The starting design is a nanobody against a VapC toxin family PIN domain ribonuclease, and it sits with its CDR loops and part of its framework against the target.

Target: MRLFIDTTAFVALEDEDDKEHKAALDYREKIRQGKTPFRALYTSNYILDEVFTLLRLKLSHRATLAFEENIKRSKILRILRVTPEIENVAWNIFKKYSDKDFSFTDCTSFALMEQEAISTAFTFDKHFQQYGFQTVP

Starting design: QVQLVESGGGLVQPGGSLRLSCVDSRSIASVLVMNWYRQAPGKERELVAALDPDGEANYADSVKGRFTISRDNAKNTVYLQMRDLKPEDTAVYYCNLWRGKGPGNDPWGQGTQVTVSS

In silico complex, binder last:
């Protein structure tokens, strides 16, 4: 089963002071131990841009470089590219749901997940469930 | 209004078999991802089996080789075939069907109870 990893999950994993840190670590461990059917992990270049920016701001330059090195070494995480076609789809989502607090990055994630038939996100952001995805932990 | 119904649970001895059914009044031909969850008393709901649109099935290791997820579009039914049942498989089982369409989640059904007891 496919799992999309959102900004809030990455930040929770990397920041020991994040209130979701323990929950994020525990769920990552469940995936590693095969306690879930998740076998393919996905994120996007837009998510990674957000994560790099937040880690640089909240933690340090060194912590951001260490995170990038871990992402680069991962053999099970695939980075989806937000193409012009995906940006157009995301923009249509963004315009359509004026009553929701979706960021444009959220909308690119929604577009990618729909295209790749990814029904579940590793996230602490309520927007994924609001859009119609399952969320973990 | 609930449009999704799980059935086929019951009481079985260890080593027994059950086939769970998930029936939807809507066509399941448009469903992209099909899931079975279970929830034991006092525990969180856990995802145990999934079927993606390419027909690839994935399982939690605790049920792999014993459980089989499948679909029958003509009957609008998703199945979970459970073999070699163990006491730790005791839970309420829930089906979830994802169609890849905009805001809103399909409501959970009532589930079907599976009890494995010697």
């Amino acid at each position: 089963m496919r799992l999309f990893i959102d900004t809030t999950a990455f930040v929770a994993l990397e920041d020991e002071d994040d209130k979701e840190h323990k929950a994020a670590l525990d769920y990552r461990e469940k995936i590693r131990q095969g306690k879930t059917p998740f076998r393919a992990l996905y994120t996007s270049n837009y998510i990674l841009d957000e994560v790099f920016t937040l880690l640089r701001l909240k933690l340090s330059h060194r912590a951001t470089l260490a995170f990038e090195e871990n992402i680069k070494r991962s053999k099970i995480l695939r980075i989806l590219r937000v193409t012009p076609e995906i940006e157009n789809v995301a923009w249509n989502i963004f315009k359509k749901y004026s009553d929701k607090d979706f960021s444009f990055t959220d909308c690119t994630s929604f577009a990618l997940m729909e295209q790749e038939a990814i029904s579940t996100a590793f996230t602490f952001d309520k927007h994924f469930q609001q859009y119609g995805f399952q969320t973990v932990p | 209004q609930v449009q999704l119904v799980e059935s086929g649970g019951g009481l079985v001895q260890p080593g027994g078999s059950l086939r769970l059914s998930c029936v939807d009044s809507r066509s399941i031909a448009s469903v992209l991802v099909m899931n079975w969850y279970r929830q034991a008393p006092g525990k969180e709901r856990e995802l145990v089996a999934a079927l993606d649109p390419d027909g690839e099935a994935n399982y939690a290791d605790s049920v792999k080789g014993r459980f089989t997820i499948s679909r029958d579009n003509a009957k609008n039914t998703v199945y979970l075939q459970m073999r070699d049942l163990k006491p730790e498989d005791t839970a309420v089982y829930y089906c979830n069907l994802w169609r890849g369409k905009g805001p809103g989640n399909d409501p959970w059904g009532q589930g079907t109870q599976v009890t494995v007891s010697s």

Residues are numbered sequentially along each chain, not by an antibody scheme. The binder's CDR2 and nearby framework cover the target's Met1, Arg2 and Gly34–Arg39 loop, with salt bridges from binder Asp54 to Arg2 and binder Asp61 to Arg39. CDR3 lies against the target's Tyr97, Ala117–Ser119 and Tyr131–Phe133.

All structures and outcomes here come from computation, and none is a laboratory measurement. Each variant is built on and compared with the reference, the best design so far.

## Variant 1: N35D

Asn35, in CDR1, lightly touches the target's Met1 and Ser119. With aspartate there, predicted affinity decreases sharply, and no reliable pose emerges. The two side chains are similar in shape, so the likely cost is a negative charge in a sheltered spot without a partner.

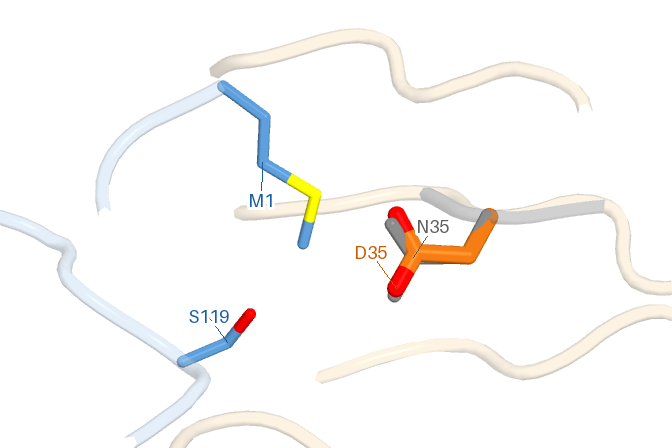
N35D is laid onto the reference pose near target Met1 and Ser119, with the old side chain gray, the new one orange and target residues blue. Each close-up shows one of several predicted models, with close polar atoms joined by dashes; the text follows the consensus of the predictions, so the two can differ.

## Variant 2: W98Y

Trp98, in CDR3, packs against the target's Ala117, Ile118, Ser119 and Phe133 and hydrogen-bonds to its Gly132 backbone. Tyrosine is expected to reduce affinity greatly, and the binder's placement becomes uncertain. A single ring probably cannot reproduce both the indole's broad surface and its hydrogen bond geometry.

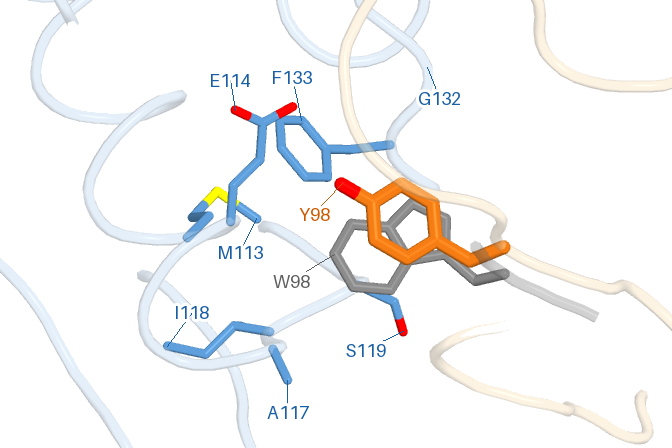
W98Y is shown with target Ala117, Ile118, Ser119, Gly132 and Phe133.

## Variant 3: N35S, P53L, N58Y and N105R

In CDR2, Pro53 rests on target Ala117, while Asn58 packs against target Met1 and Pro37 and hydrogen-bonds to the Met1 backbone. Asn35 grazes the target's Met1 and Ser119, and CDR3's Asn105 its Gly132. Together the mutations bring a large decrease in predicted affinity, with no dependable pose. The larger side chains may crowd the interface, but no single mutation can be blamed.

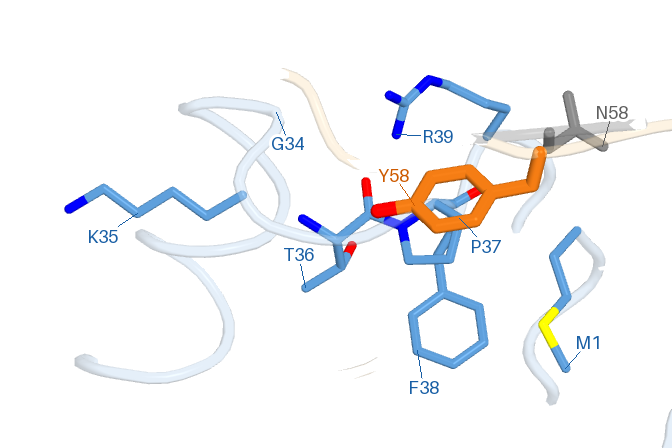
N58Y is laid onto the reference pose beside target Met1 and the Gly34–Arg39 loop.

## Variant 4: G102I

Gly102, in CDR3, makes glancing contact with the target's Glu114, Tyr131 and Gly132. Predicted affinity decreases steeply with isoleucine, and the complex cannot be modelled with confidence. A branched side chain may not fit, or the loop may need backbone angles that favor glycine.

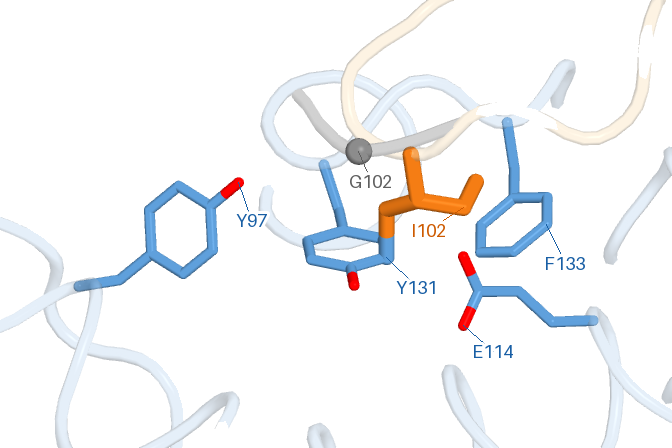
G102I is shown among target Tyr97, Glu114, Tyr131 and Phe133.

## Variant 5: W98S

Serine replaces the tryptophan that lies across target Ala117–Ser119 and Phe133 and bonds to Gly132. This is expected to reduce affinity severely, and the pose is unresolved. Serine presumably leaves the largely nonpolar patch uncovered and is too short to reach the target backbone.

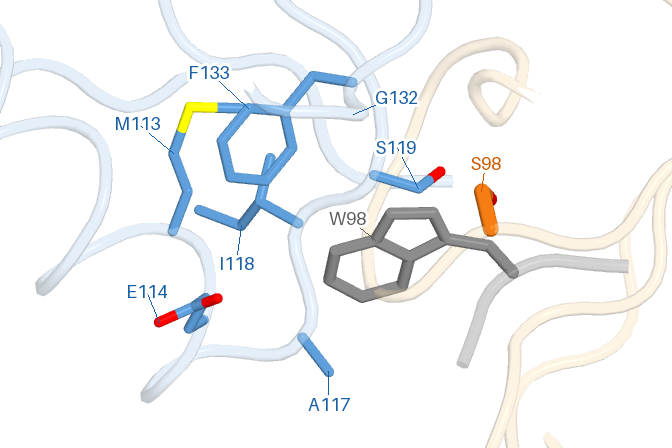
W98S is laid onto the reference pose with target Ala117–Ser119, Gly132 and Phe133.

## Variant 6: G102D

Aspartate takes the place of the glycine that skims target Glu114, Tyr131 and Gly132. The result is a large decrease in predicted affinity, without a trustworthy pose. Repulsion from Glu114 may contribute, but uncharged isoleucine fares badly too, so limited room or backbone strain is the simpler inference.

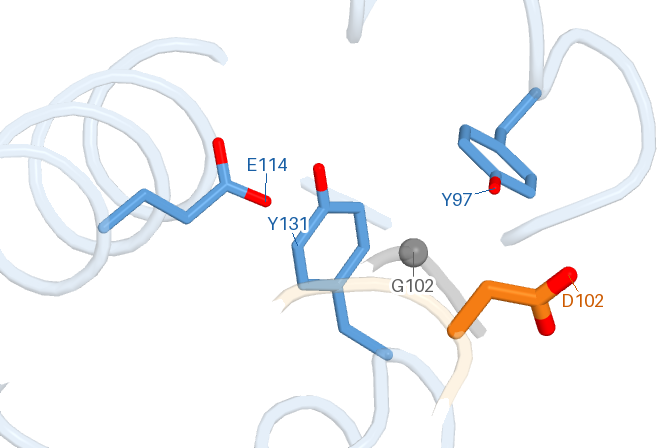
G102D is shown near target Tyr97, Glu114 and Tyr131.

## Variant 7: S30D, L32K, N58G and N105L

Ser30 and Leu32, in CDR1, have no lasting contact with the target. Asn58 engages target Met1 and Pro37, and Asn105 brushes target Gly132. Predicted affinity increases, and this variant becomes the reference, carrying all four mutations forward.

Lys32 now lightly touches target Glu114, while Asp30 and Leu105 make no steady contact. Gly58 loses the hydrogen bond and only grazes target Met1 and Pro37, and binder Leu47 no longer packs against Met1. A positive charge near Glu114 may help, but the contacts do not clearly explain the gain, and no mutation can claim it alone.

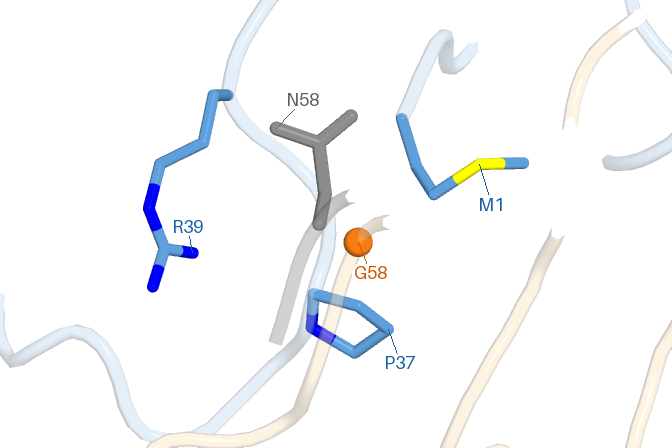
N58G is shown with target Met1, Pro37 and Arg39.

## Variant 8: V33R, Y59F, G100R and P103I

Val33, in CDR1, packs against target Ala117 and Ser119, and CDR2's Tyr59 skims target Thr36, Pro37 and Arg39. In CDR3, Gly100 grazes target Glu114 and Pro103 rests on target Tyr97 and Tyr131. The combination is expected to reduce affinity greatly and yields no convincing pose. The arginines may be too bulky, or losing proline may loosen the loop, but these effects cannot be separated.

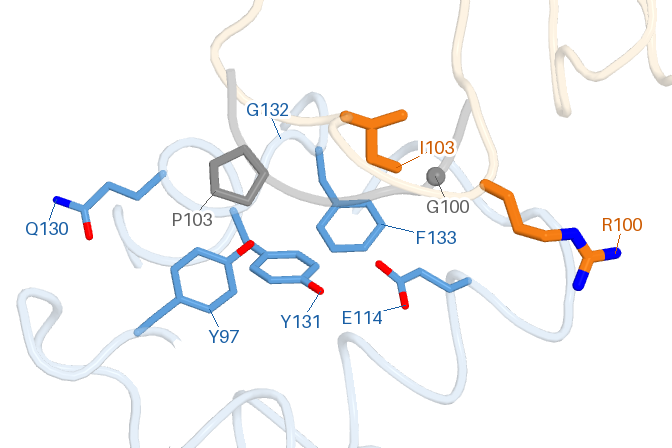
P103I and G100R are laid onto the reference pose near target Tyr97, Glu114 and Tyr131.

## Variant 9: K32Y

Lys32 sits just within reach of target Glu114. With tyrosine, predicted affinity decreases sharply and the pose is in doubt. Losing the charge may matter, though the starting design docks with leucine here, so the rigid ring may also fit poorly.

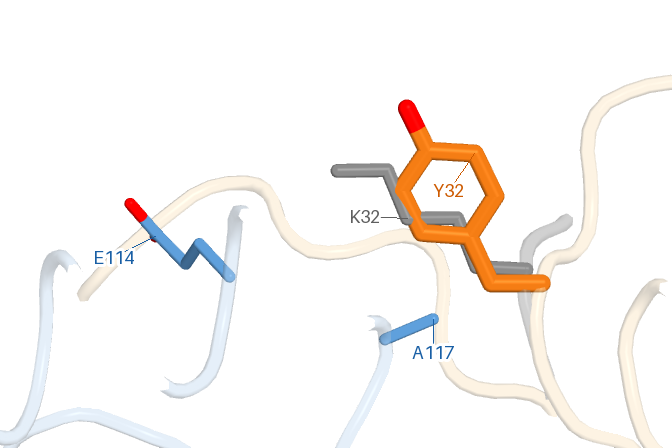
K32Y is shown beside target Glu114 and Ala117.

## Variant 10: K32H

The same lysine, near target Glu114, becomes histidine. A large decrease in predicted affinity follows, again without a reliable pose. Like tyrosine, histidine is a mostly uncharged ring, which suggests that a flexible, positive side chain suits this acidic neighbor better.

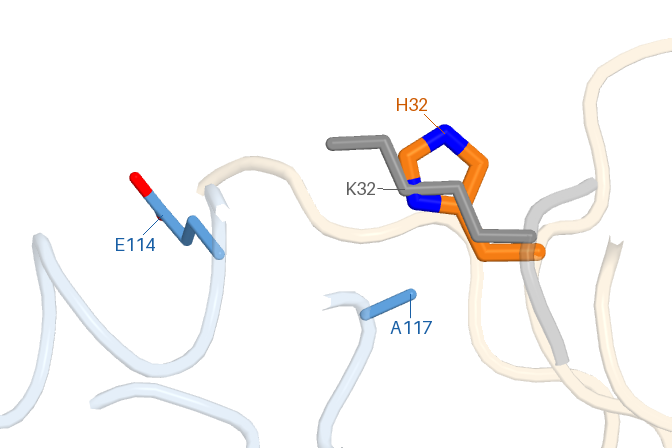
K32H is shown beside target Glu114 and Ala117.

## Variant 11: D54E

Asp54, in CDR2, forms a salt bridge with target Arg2. Lengthening it to glutamate is expected to enhance affinity, and the mutation joins the reference. Glu54 has no steady target contact, so the bridge is gone, while binder Asp52 now packs against target Met1. CDR2 may settle differently, though the contacts explain the gain only in part.

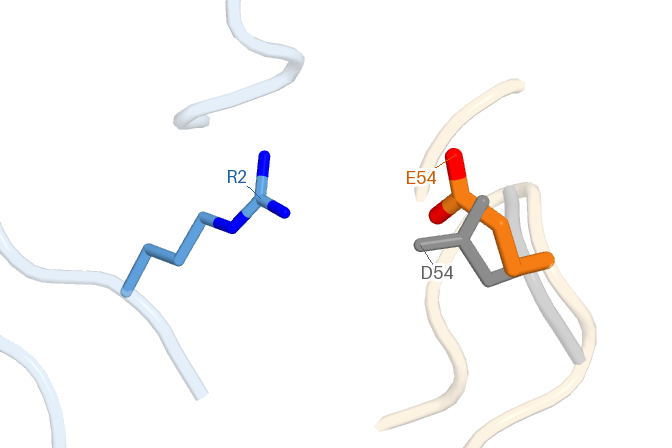
D54E is shown with target Arg2.

## Variant 12: M34V

Met34, in CDR1, makes no persistent contact with the target. Predicted affinity increases with valine, and this becomes the new reference. Val34 does not touch the target either, but CDR3 gains contacts: Gly104 forms a backbone-to-backbone hydrogen bond with target Gln130, and Leu105 packs against target Gln129 and Gly132. Position 34 usually points into a nanobody's core, so repacking there may reposition the loop.

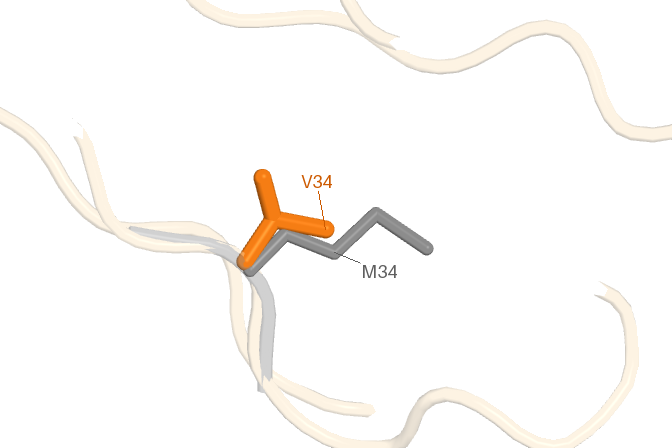
M34V is shown with no target residue close enough to be drawn.

## Variant 13: G104F

Gly104, in CDR3, bonds through its backbone to that of target Gln130. Phenylalanine is expected to reduce affinity substantially. The bond disappears, Phe104 merely brushes target Tyr131 and Gly132, and binder Leu105 loses its packing on target Phe133. The ring probably prevents the close approach that backbone pairing requires.

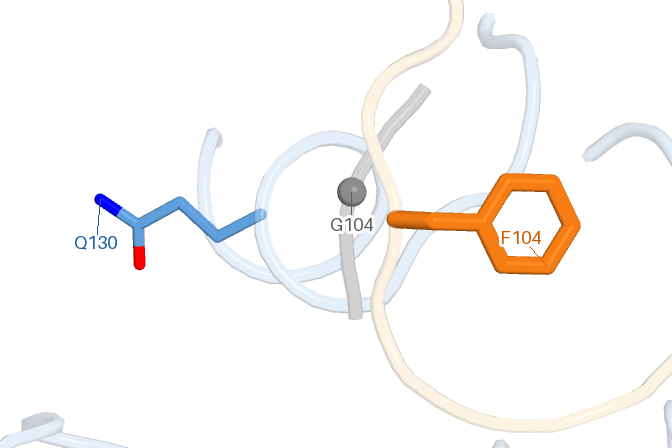
G104F is shown with target Gln130.

## Variant 14: G102A

A methyl group is added to Gly102, which lightly touches target Glu114, Tyr131 and Gly132. Predicted affinity decreases, though less drastically than in the earlier substitutions here. Ala102 packs against target Tyr131, while binder Pro103 loses that contact. Binder Gly104 gains a backbone hydrogen bond to Tyr131, and binder Tyr37 meets target Gln134. Even a small side chain seems to shift the loop, and the new contacts do not compensate.

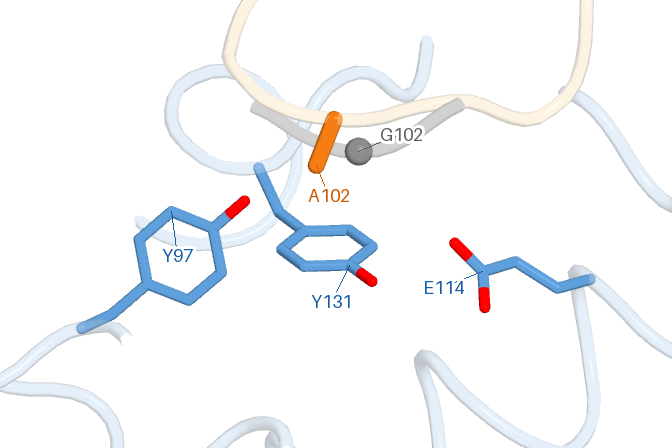
G102A is shown near target Tyr97, Glu114 and Tyr131.

## Variant 15: L105P

Leu105 now lies against the target's Gln129, Gly132, Phe133 and Gln134. Proline is expected to reduce affinity. Pro105 holds no steady contact, although binder Asn35 gains a hydrogen bond to target Ser119 and binder Tyr37 packs against Gln134. Proline likely lacks leucine's reach and may also constrain the backbone.

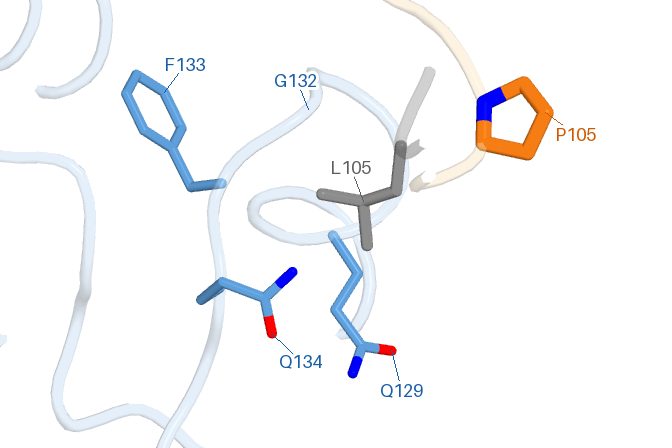
L105P is shown with target Gln129, Gly132, Phe133 and Gln134.

## Variant 16: W98L

In this reference, Trp98 packs against target Ala117, Ser119 and Phe133 and bonds to the Gly132 backbone. With leucine, predicted affinity decreases greatly. Leu98 touches target Ala117 and Ile118, but the Phe133 contact and hydrogen bond are lost.

The binder appears to shift. Its Lys32 gains hydrogen bonds to the backbones of target Glu114 and Gln115 and packs against Ala117, while its Val33, Tyr59 and Ala60 lose contacts with target Ser119, Arg39 and Thr36, respectively. Taken with tyrosine and serine, this suggests that the site needs the whole indole.

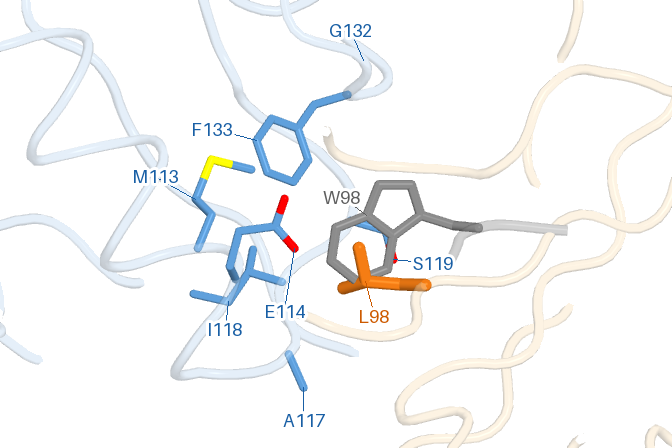
W98L is shown with target Ala117, Ile118, Ser119, Gly132 and Phe133.

## Variant 17: N96R

Asn96, at the base of CDR3, just reaches target Gln134. Arginine brings a decrease in predicted affinity. Arg96 packs against and hydrogen-bonds to Gln134, and binder Gly104 gains a backbone bond to target Tyr131, but binder Pro103 stops packing on that tyrosine. As with G102A, a displaced loop may cost more than the added contacts return.

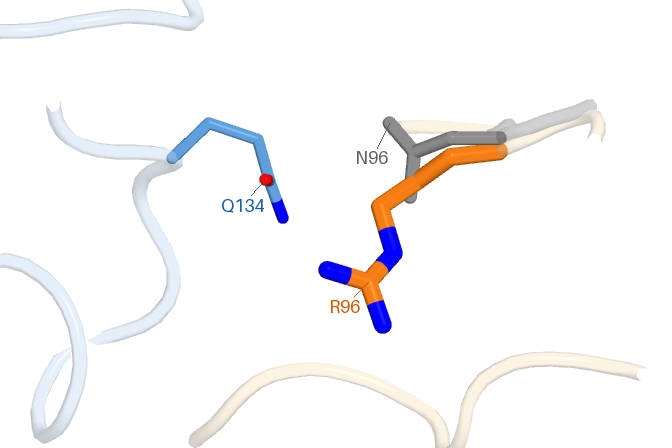
N96R is shown with target Gln134.

## Variant 18: G104W

Tryptophan replaces the glycine whose backbone pairs with target Gln130. This is expected to reduce affinity greatly. Trp104 loses the bond and only skims target Tyr131 and Gly132, while binder Pro103 comes off Tyr131. As with phenylalanine, bulk seems to disrupt the loop's close fit.

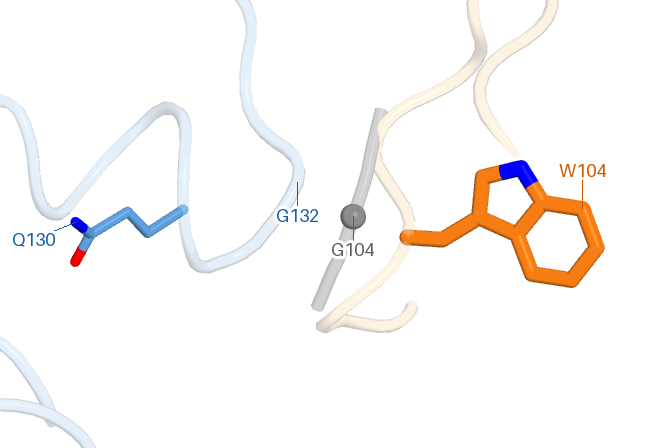
G104W is shown with target Gln130 and Gly132.

## What the target wants

The best design is variant 12, carrying S30D, L32K, M34V, D54E, N58G and N105L. Its interface is confidently modelled, and its predicted affinity is far higher than the starting design's.

Final design: QVQLVESGGGLVQPGGSLRLSCVDSRSIADVKVVNWYRQAPGKERELVAALDPEGEAGYADSVKGRFTISRDNAKNTVYLQMRDLKPEDTAVYYCNLWRGKGPGLDPWGQGTQVTVSS

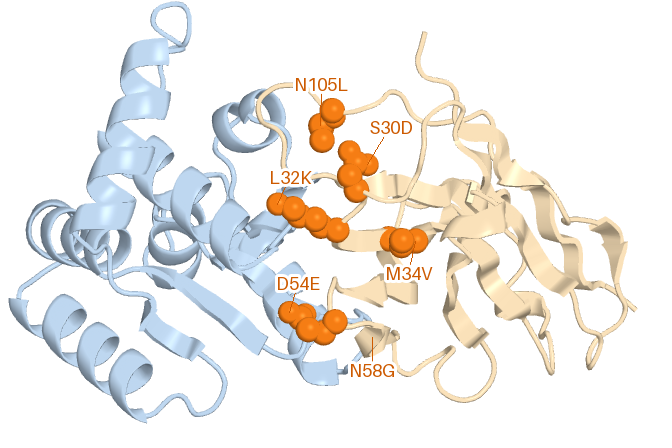
The final complex shows the target in pale blue and the binder in pale orange, with side chains that differ from the start as orange spheres.

The predictions favor an interface built around CDR3. Tryptophan at 98 covers target Ala117, Ser119 and Phe133 and bonds to Gly132. Glycines at 102 and 104 appear to let the loop lie close, with Pro103 on target Tyr97 and Tyr131 and Gly104 paired with target Gln130. Leucine at 105 supplies nonpolar packing against target Gln129 and Gly132–Gln134.

Elsewhere, the predictions favor lysine over tyrosine or histidine at 32, valine over methionine at 34, and glutamate over aspartate at 54. The final design also keeps binder Ala50 and Asp52 on target Met1, and Leu47 and Tyr59–Asp61 on the target's Gly34–Arg39 loop, including the Asp61 salt bridge to Arg39, though these are not tested individually.

The predictions argue against replacing Trp98, adding side chains at 102 or 104, or placing aspartate at 35 or proline at 105. They also disfavor arginine at 96, where an extra hydrogen bond comes with the loss of Pro103's packing on target Tyr131.